# Designing an antibody Fv against mitochondrial protein preY

The site on mitochondrial protein preY from Archelosauria poses a problem of mixed chemistry. Leucines, prolines and other nonpolar residues lie among charged ones, many on loops, so a binder must cover greasy surface without stranding charges away from water.

Target sequence: RRASGGQKGREQQQLFDSALLQFLVCPLSKKPLRYEESTNELINQELGIAYPITDGIPNMIPQAARMIDRKIQDEESKKT

Starting Fv: VH: QVQLVESGGGLVQPGGSLRLSCAASGFTSDFPTISWVRQAPGKGLEWVSAILLFNGYTYYADSVKGRFTISRDNSKNTLYLQMNSLRAEDTAVYYCARKDYENIVSDGFDVWGQGTLVTVSS VL: QSALTQPASVSGSPGQSITISCTGTSSDVGNLNYVSWYQQHPGKAPKLMIYGVSNRASGVSNRFSGSKSGNTASLTISGLQAGDEADYYCSSDGDGPLGEVFGTGTKVEIK

Every structure and binding effect described here is inferred by computation, not observed by experiment. Numbering is sequential along each chain and follows no antibody scheme. Binder residues are marked VH or VL, and each variant is built on the baseline, the best design so far. The starting Fv has no reliably predicted placement on the target.

1. With VH Phe31 to Tyr, Phe54 to Thr, Tyr101 to His and Asp107 to Ala, the predicted bond with the target is weaker than in the baseline. The swaps span all three VH binding loops, removing a ring at 54 and a charge at 107. Neither design docks convincingly, so contacts cannot explain the loss.

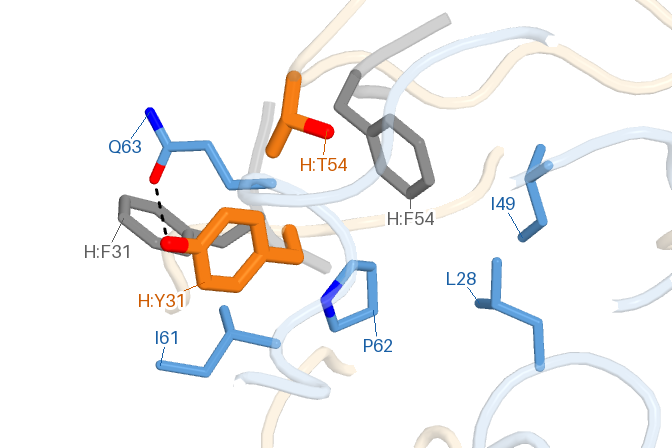
VH Phe54 to Thr and Phe31 to Tyr, with old side chains gray, new ones orange, and target Leu28, Ile49, Pro62 and Gln63 blue. Each close-up shows one of several predicted models, with close polar atoms joined by dashes; the description keeps to bonds found in a majority of the models.

2. For VH Phe31 to Asn and Phe54 to Tyr, with VL Leu32 to Asp and Asp95 to Tyr, computed affinity declines. Three of the swaps make nonpolar side chains more polar, which may make them costlier to bury, but there is no dependable structure to confirm this.

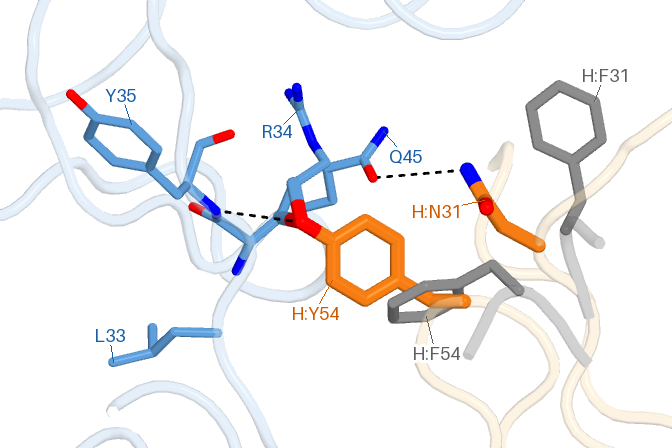
VH Phe54 to Tyr and Phe31 to Asn by target Leu33, Arg34 and Tyr35, with the old binder laid onto the new pose.

3. The complex bearing VH Tyr57 to Lys and VL Pro97 to Gly is predicted to be looser than the baseline's. CDR-H2 trades a ring for a flexible cation, and CDR-L3 loses a backbone restraint. Their contacts remain unresolved.

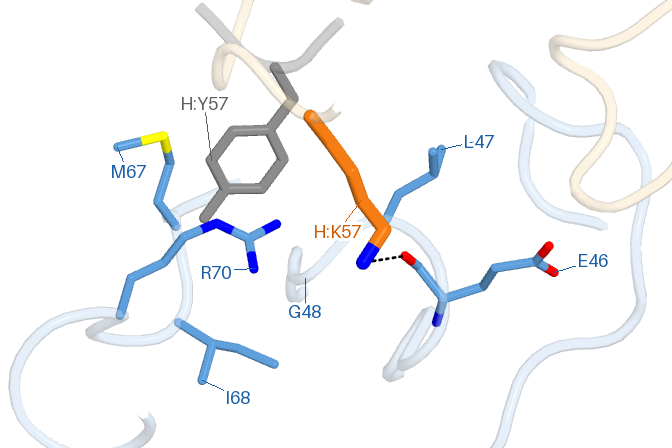
VH Tyr57 to Lys near target Leu47, Gly48 and Arg70.

4. When VH Phe31 goes to Ser and VL Pro97 to Tyr, affinity is expected to decrease. CDR-H1 loses an aromatic ring while CDR-L3 gains one, but the docking is too uncertain to blame either swap.

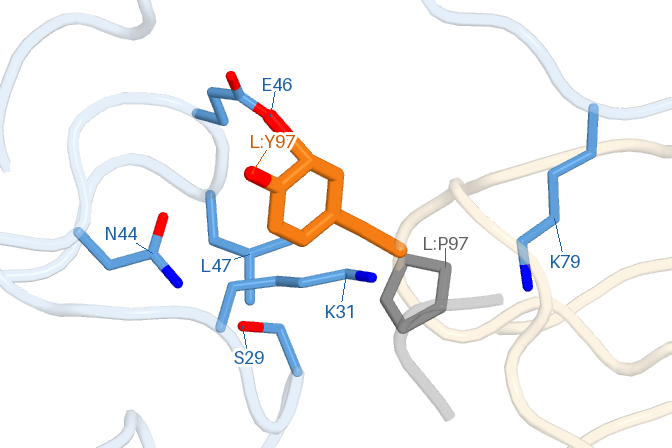
VL Pro97 to Tyr near target Ser29, Lys31, Glu46 and Leu47.

5. Taken as a pair, VH Phe31 to His and VL Leu98 to Gln appear in the model to disfavor binding. Both replace hydrophobic side chains with polar ones of similar size, again without yielding trustworthy contacts. The starting Fv remains the baseline.

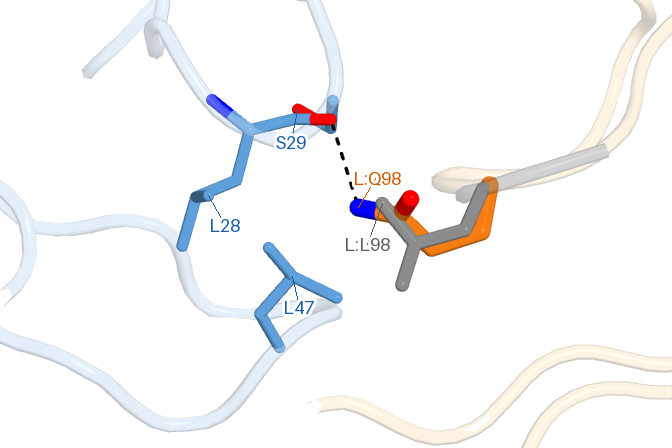
VL Leu98 to Gln near target Leu28, Ser29 and Leu47.

6. In the VL Asp93 to Tyr variant, the modelled bond is about as strong as in the baseline. The Fv now takes a definite position, with the new CDR-L3 ring against target Ser29 and Lys30. A clearer structure need not mean better predicted binding, and the baseline is unchanged.

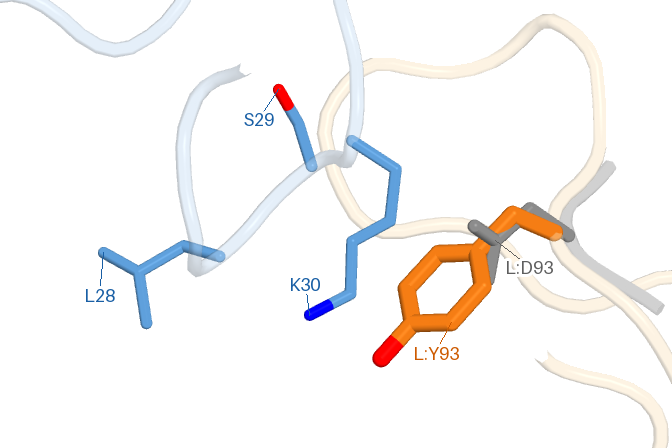
VL Asp93 to Tyr beside target Leu28, Ser29 and Lys30.

7. For VH Phe54 to Met, predicted affinity improves greatly. Where the Phe design has no settled placement, Met in CDR-H2 nestles against target Ile49, Ala65 and Met67. A flexible thioether plausibly adapts to this nonpolar patch better than a rigid ring or a short, polar Thr. The swap is made alone, so it earns the credit, and this variant becomes the baseline.

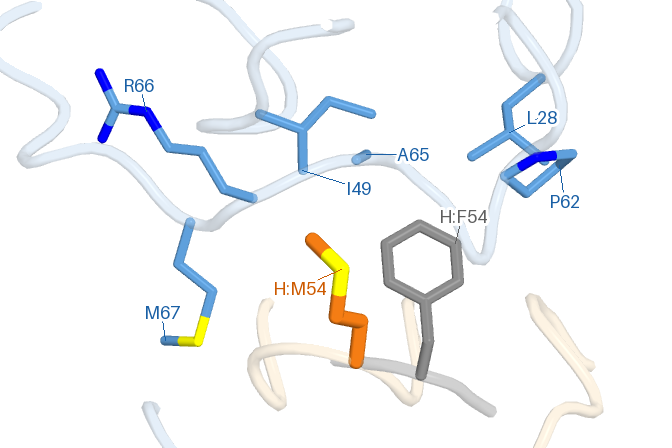
VH Phe54 to Met among target Ile49, Ala65 and Met67.

8. The complex bearing VL Asp93 to Tyr and Gly96 to Asn is predicted to be tighter than the baseline's. VL Asp93 rests against target Lys30, whereas Tyr also covers Ser29. VL residue 96 only grazes target Lys31 before and after. The broader ring is a tempting explanation, but it is neutral alone in variant 6 and is not isolated here. Both swaps are carried forward.

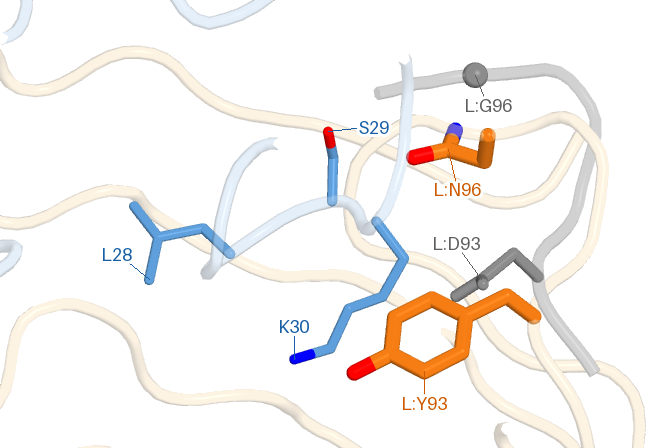
VL Asp93 to Tyr and Gly96 to Asn with target Leu28, Ser29 and Lys30.

9. Given VH Asp30 to His, Leu52 to Tyr and Tyr101 to Thr, plus VL Asp95 to Tyr, affinity is expected to fall sharply. In the baseline, VH Leu52 meets target Leu47 and VH Tyr101 covers target Leu28 and Pro62, while both aspartates are peripheral. The variant no longer docks reliably, perhaps because one hydrophobic contact is crowded and the other hollowed out.

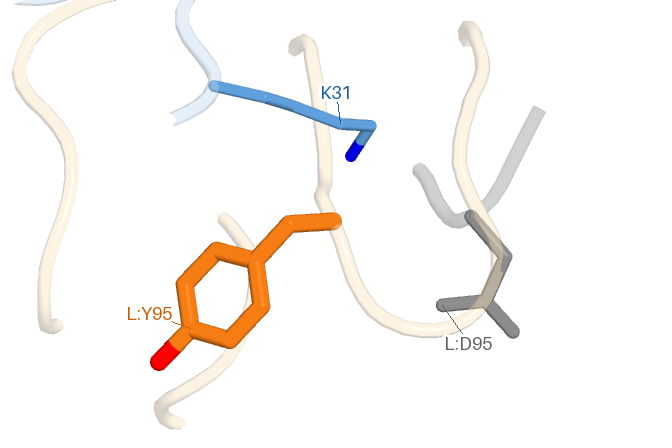
VL Asp95 to Tyr by target Lys31, with the variant laid onto the baseline's pose.

10. Together, VH Thr28 to Asn, Tyr57 to Pro and Asp110 to Glu, with VL Leu98 to Phe, are computed to disfavor binding strongly. VH Thr28 and Asp110 have no lasting target contact to lose, but VH Tyr57 lies on target Leu47 and Gly48, and VL Leu98 on target Leu28 and Leu47. Proline may distort CDR-H2, or Phe may be too bulky. No credible docking survives to tell us which.

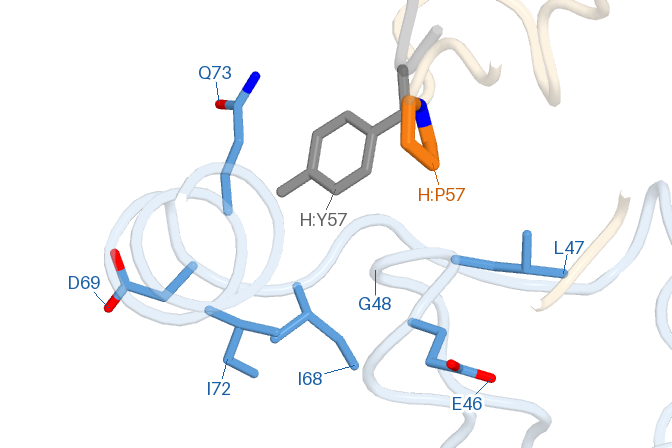
VH Tyr57 to Pro by target Glu46, Leu47 and Gly48, with the variant laid onto the baseline's pose.

11. With VH Pro32 to Tyr, Thr58 to Ala, Tyr101 to Trp and Ile104 to Pro, the predicted bond is stronger than in the baseline. In CDR-H3, VH Trp101 keeps target Leu28 and Pro62 and extends to Ile49 and Ala65, suggesting that the larger indole fills this nonpolar patch better. Where VH Ile104 only brushes target Lys30, Pro makes a backbone hydrogen bond to it and sits against target Pro27. VH residue 58, previously uninvolved, gains a backbone hydrogen bond to target Arg70, while VH residue 32 gives up target Leu28 and Pro62.

Their neighbors adjust too. VH Phe31 gains target Pro62 and Gln63, VH Leu52 shifts from target Leu47 to Leu28, and VH Met54 cedes target Ile49 and Ala65. No single swap can claim the gain, and all four enter the baseline.

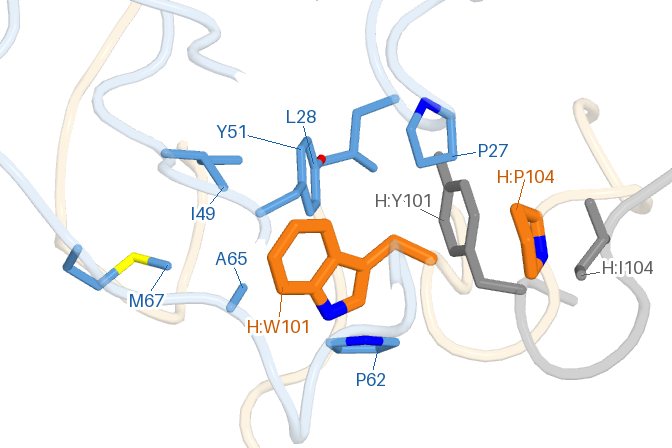
VH Tyr101 to Trp and Ile104 to Pro with target Pro27, Leu28, Ile49, Pro62 and Ala65.

12. For VH Glu102 to Asp, computed affinity holds about steady. The shorter acid loses the hydrogen bond to target Gln63 and merely skims target Pro62. That bond probably adds little, as is common where water can substitute. The baseline keeps Glu.

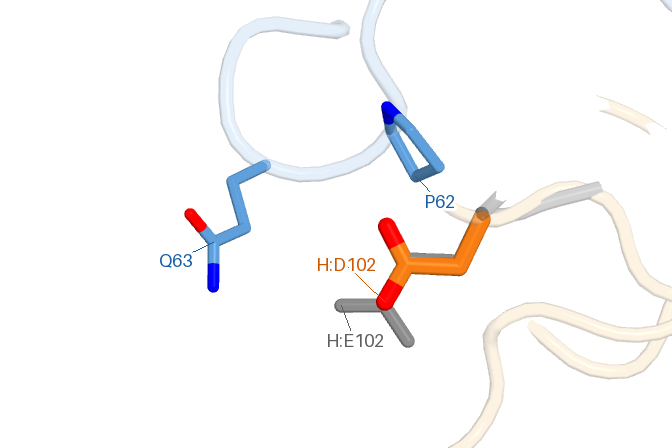
VH Glu102 to Asp beside target Pro62 and Gln63.

13. The complex bearing VH Glu102 to Asp and VL Asp95 to Asn is predicted to be about as tight as the baseline's. The bond to target Gln63 is lost again, while VL residue 95 goes from a glancing contact with target Lys31 to a backbone hydrogen bond. Set beside variant 12, this new bond brings no evident benefit. Neither swap is kept.

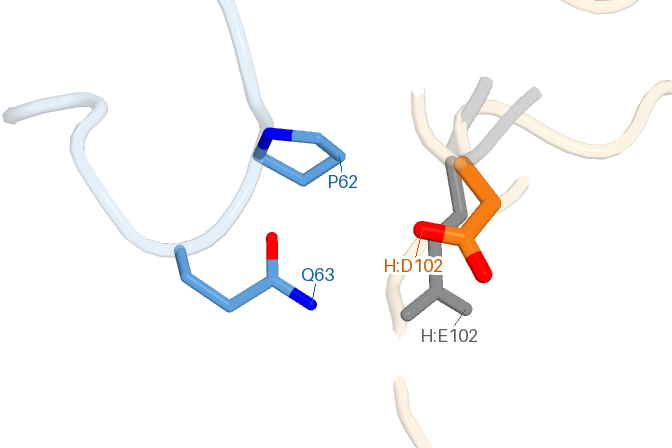
VH Glu102 to Asp with target Pro62 and Gln63.

14. If VH Ala58 goes to Pro, Tyr59 to Phe and Asp107 to Arg, and VL Pro97 to Asp, affinity is expected to drop steeply. The placement becomes uncertain, and each swap is suspect. Proline may disturb the backbone bond from VH residue 58 to target Arg70. Phe lacks the hydroxyl with which VH Tyr59 presumably bonds to target Arg70 and the Glu46 backbone. Arg puts positive charge where VH Asp107 meets target Lys30, and Asp puts negative charge where VL Pro97 meets target Glu46 and Leu47.

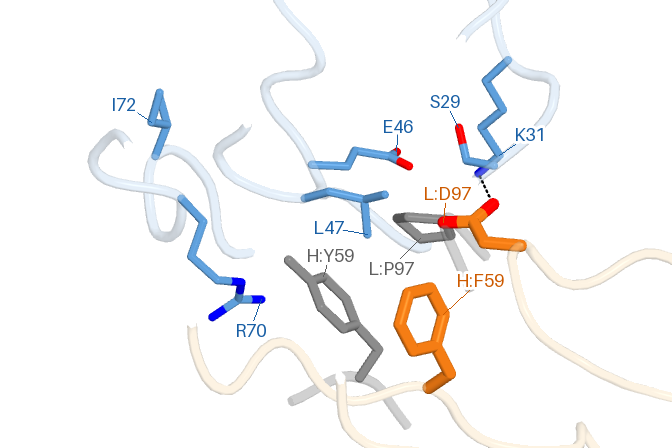
VL Pro97 to Asp and VH Tyr59 to Phe near target Glu46, Leu47 and Arg70.

15. As a group, VH Trp101 to Phe, Glu102 to Gly and Asp107 to Tyr, with VL Tyr93 to Asn, appear in the model to disfavor binding heavily. VH Phe101 holds target Leu28 and Pro62 but falls short of Ile49 and Ala65. VH Tyr107 leaves target Lys30 and scarcely reaches Pro27, while VL Asn93 keeps target Lys30 but loses Ser29. VH Gly102 still bonds to target Gln63, through its backbone, and VH Leu52 slips from target Leu28 back to Leu47. Reduced coverage and the loss of an acid beside lysine are both plausible causes.

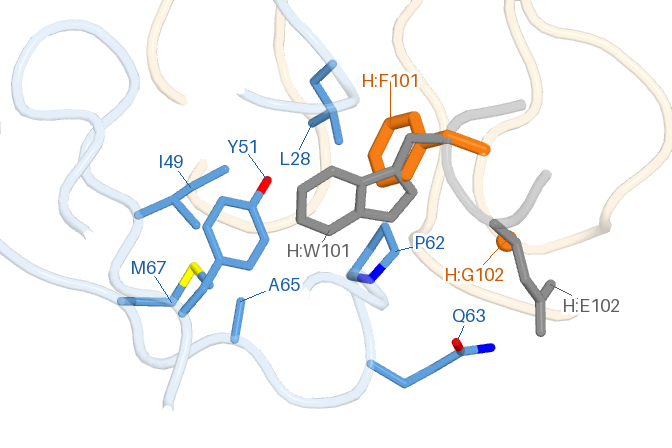
VH Trp101 to Phe and Glu102 to Gly with target Leu28, Ile49, Pro62, Gln63 and Ala65.

16. With VH Tyr57 to Ala and Pro104 to Met, plus VL Tyr93 to Asp and Asn96 to Glu, the modelled bond is weaker than in the baseline. VH Ala57 retains target Arg70 but loses Gly48, and VH Met104 lets go of target Pro27 and Lys30. VL Asp93 loses target Ser29, while VL residue 96 stays marginal. Elsewhere, VH Ala58 loses its bond to target Arg70, VH Tyr59 its packing against target Glu46, and VL Pro97 its contact with target Leu47. The loosening seems to spread beyond the swapped positions.

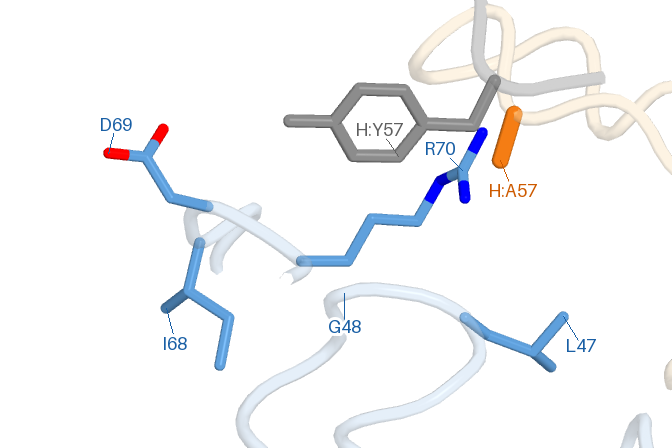
VH Tyr57 to Ala near target Leu47, Gly48 and Arg70.

17. For VH Phe31 to Gln with VL Tyr93 to Asp, Asp95 to Tyr and Asn96 to Tyr, predicted affinity declines severely. The rings covering target Pro62, Gln63, Ser29 and Lys30 are removed, and new ones arrive at positions that hardly reach target Lys31. They apparently cannot compensate, though the variant cannot be placed well enough to show why.

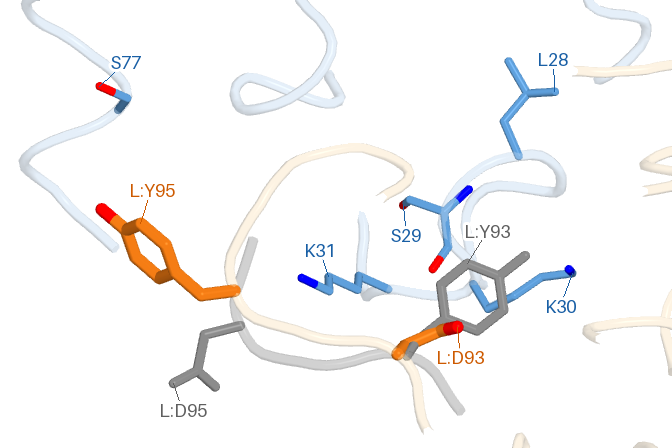
VL Tyr93 to Asp and Asp95 to Tyr with target Ser29, Lys30 and Lys31.

The best design overall is variant 11, which has a confidently modelled interface and is predicted to bind far better than the start. It carries VH Tyr32, Met54, Ala58, Trp101 and Pro104, with VL Tyr93 and Asn96.

Final Fv: VH: QVQLVESGGGLVQPGGSLRLSCAASGFTSDFYTISWVRQAPGKGLEWVSAILLMNGYAYYADSVKGRFTISRDNSKNTLYLQMNSLRAEDTAVYYCARKDWENPVSDGFDVWGQGTLVTVSS VL: QSALTQPASVSGSPGQSITISCTGTSSDVGNLNYVSWYQQHPGKAPKLMIYGVSNRASGVSNRFSGSKSGNTASLTISGLQAGDEADYYCSSYGDNPLGEVFGTGTKVEIK

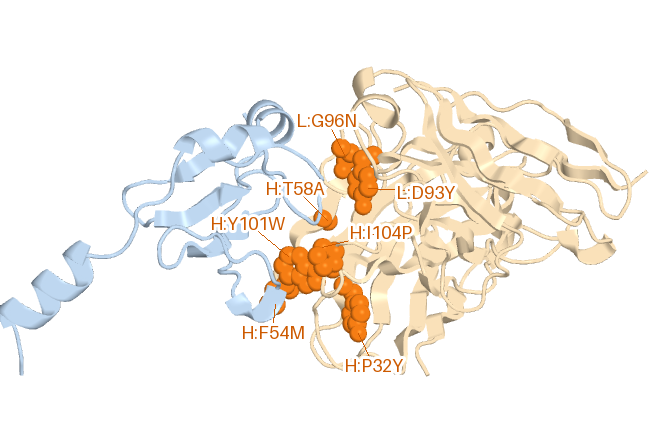
The whole final complex, with the target pale blue, the binder pale orange, and side chains that differ from the start as orange spheres.

The predictions favor a well-fitted nonpolar center. The clearest evidence is for flexible Met at VH 54, which ends up against target Met67. Support for the rest comes from grouped swaps and modelled contacts. A large aromatic at VH 101 spans target Leu28, Ile49, Pro62 and Ala65, flanked by Phe at VH 31 and Leu at VH 52, while Pro at VL 97 and Leu at VL 98 cover target Leu47.

Around that center, the predictions favor tyrosines at VH 57 and 59 for target Glu46 to Gly48 and Arg70. The target loop from Pro27 to Lys30 is met by Pro at VH 104, an acid at VH 107 and Tyr at VL 93. VH 102 tolerates a shorter acid, and VL 95 an amide alongside it. The changes to avoid, judging from the combinations that fare poorly, are shrinking the contacting rings at VH 31, 57 and 101 or VL 93, enlarging the interface leucines, putting proline at VH 57 or 58, and setting like charges against target Lys30 or Glu46.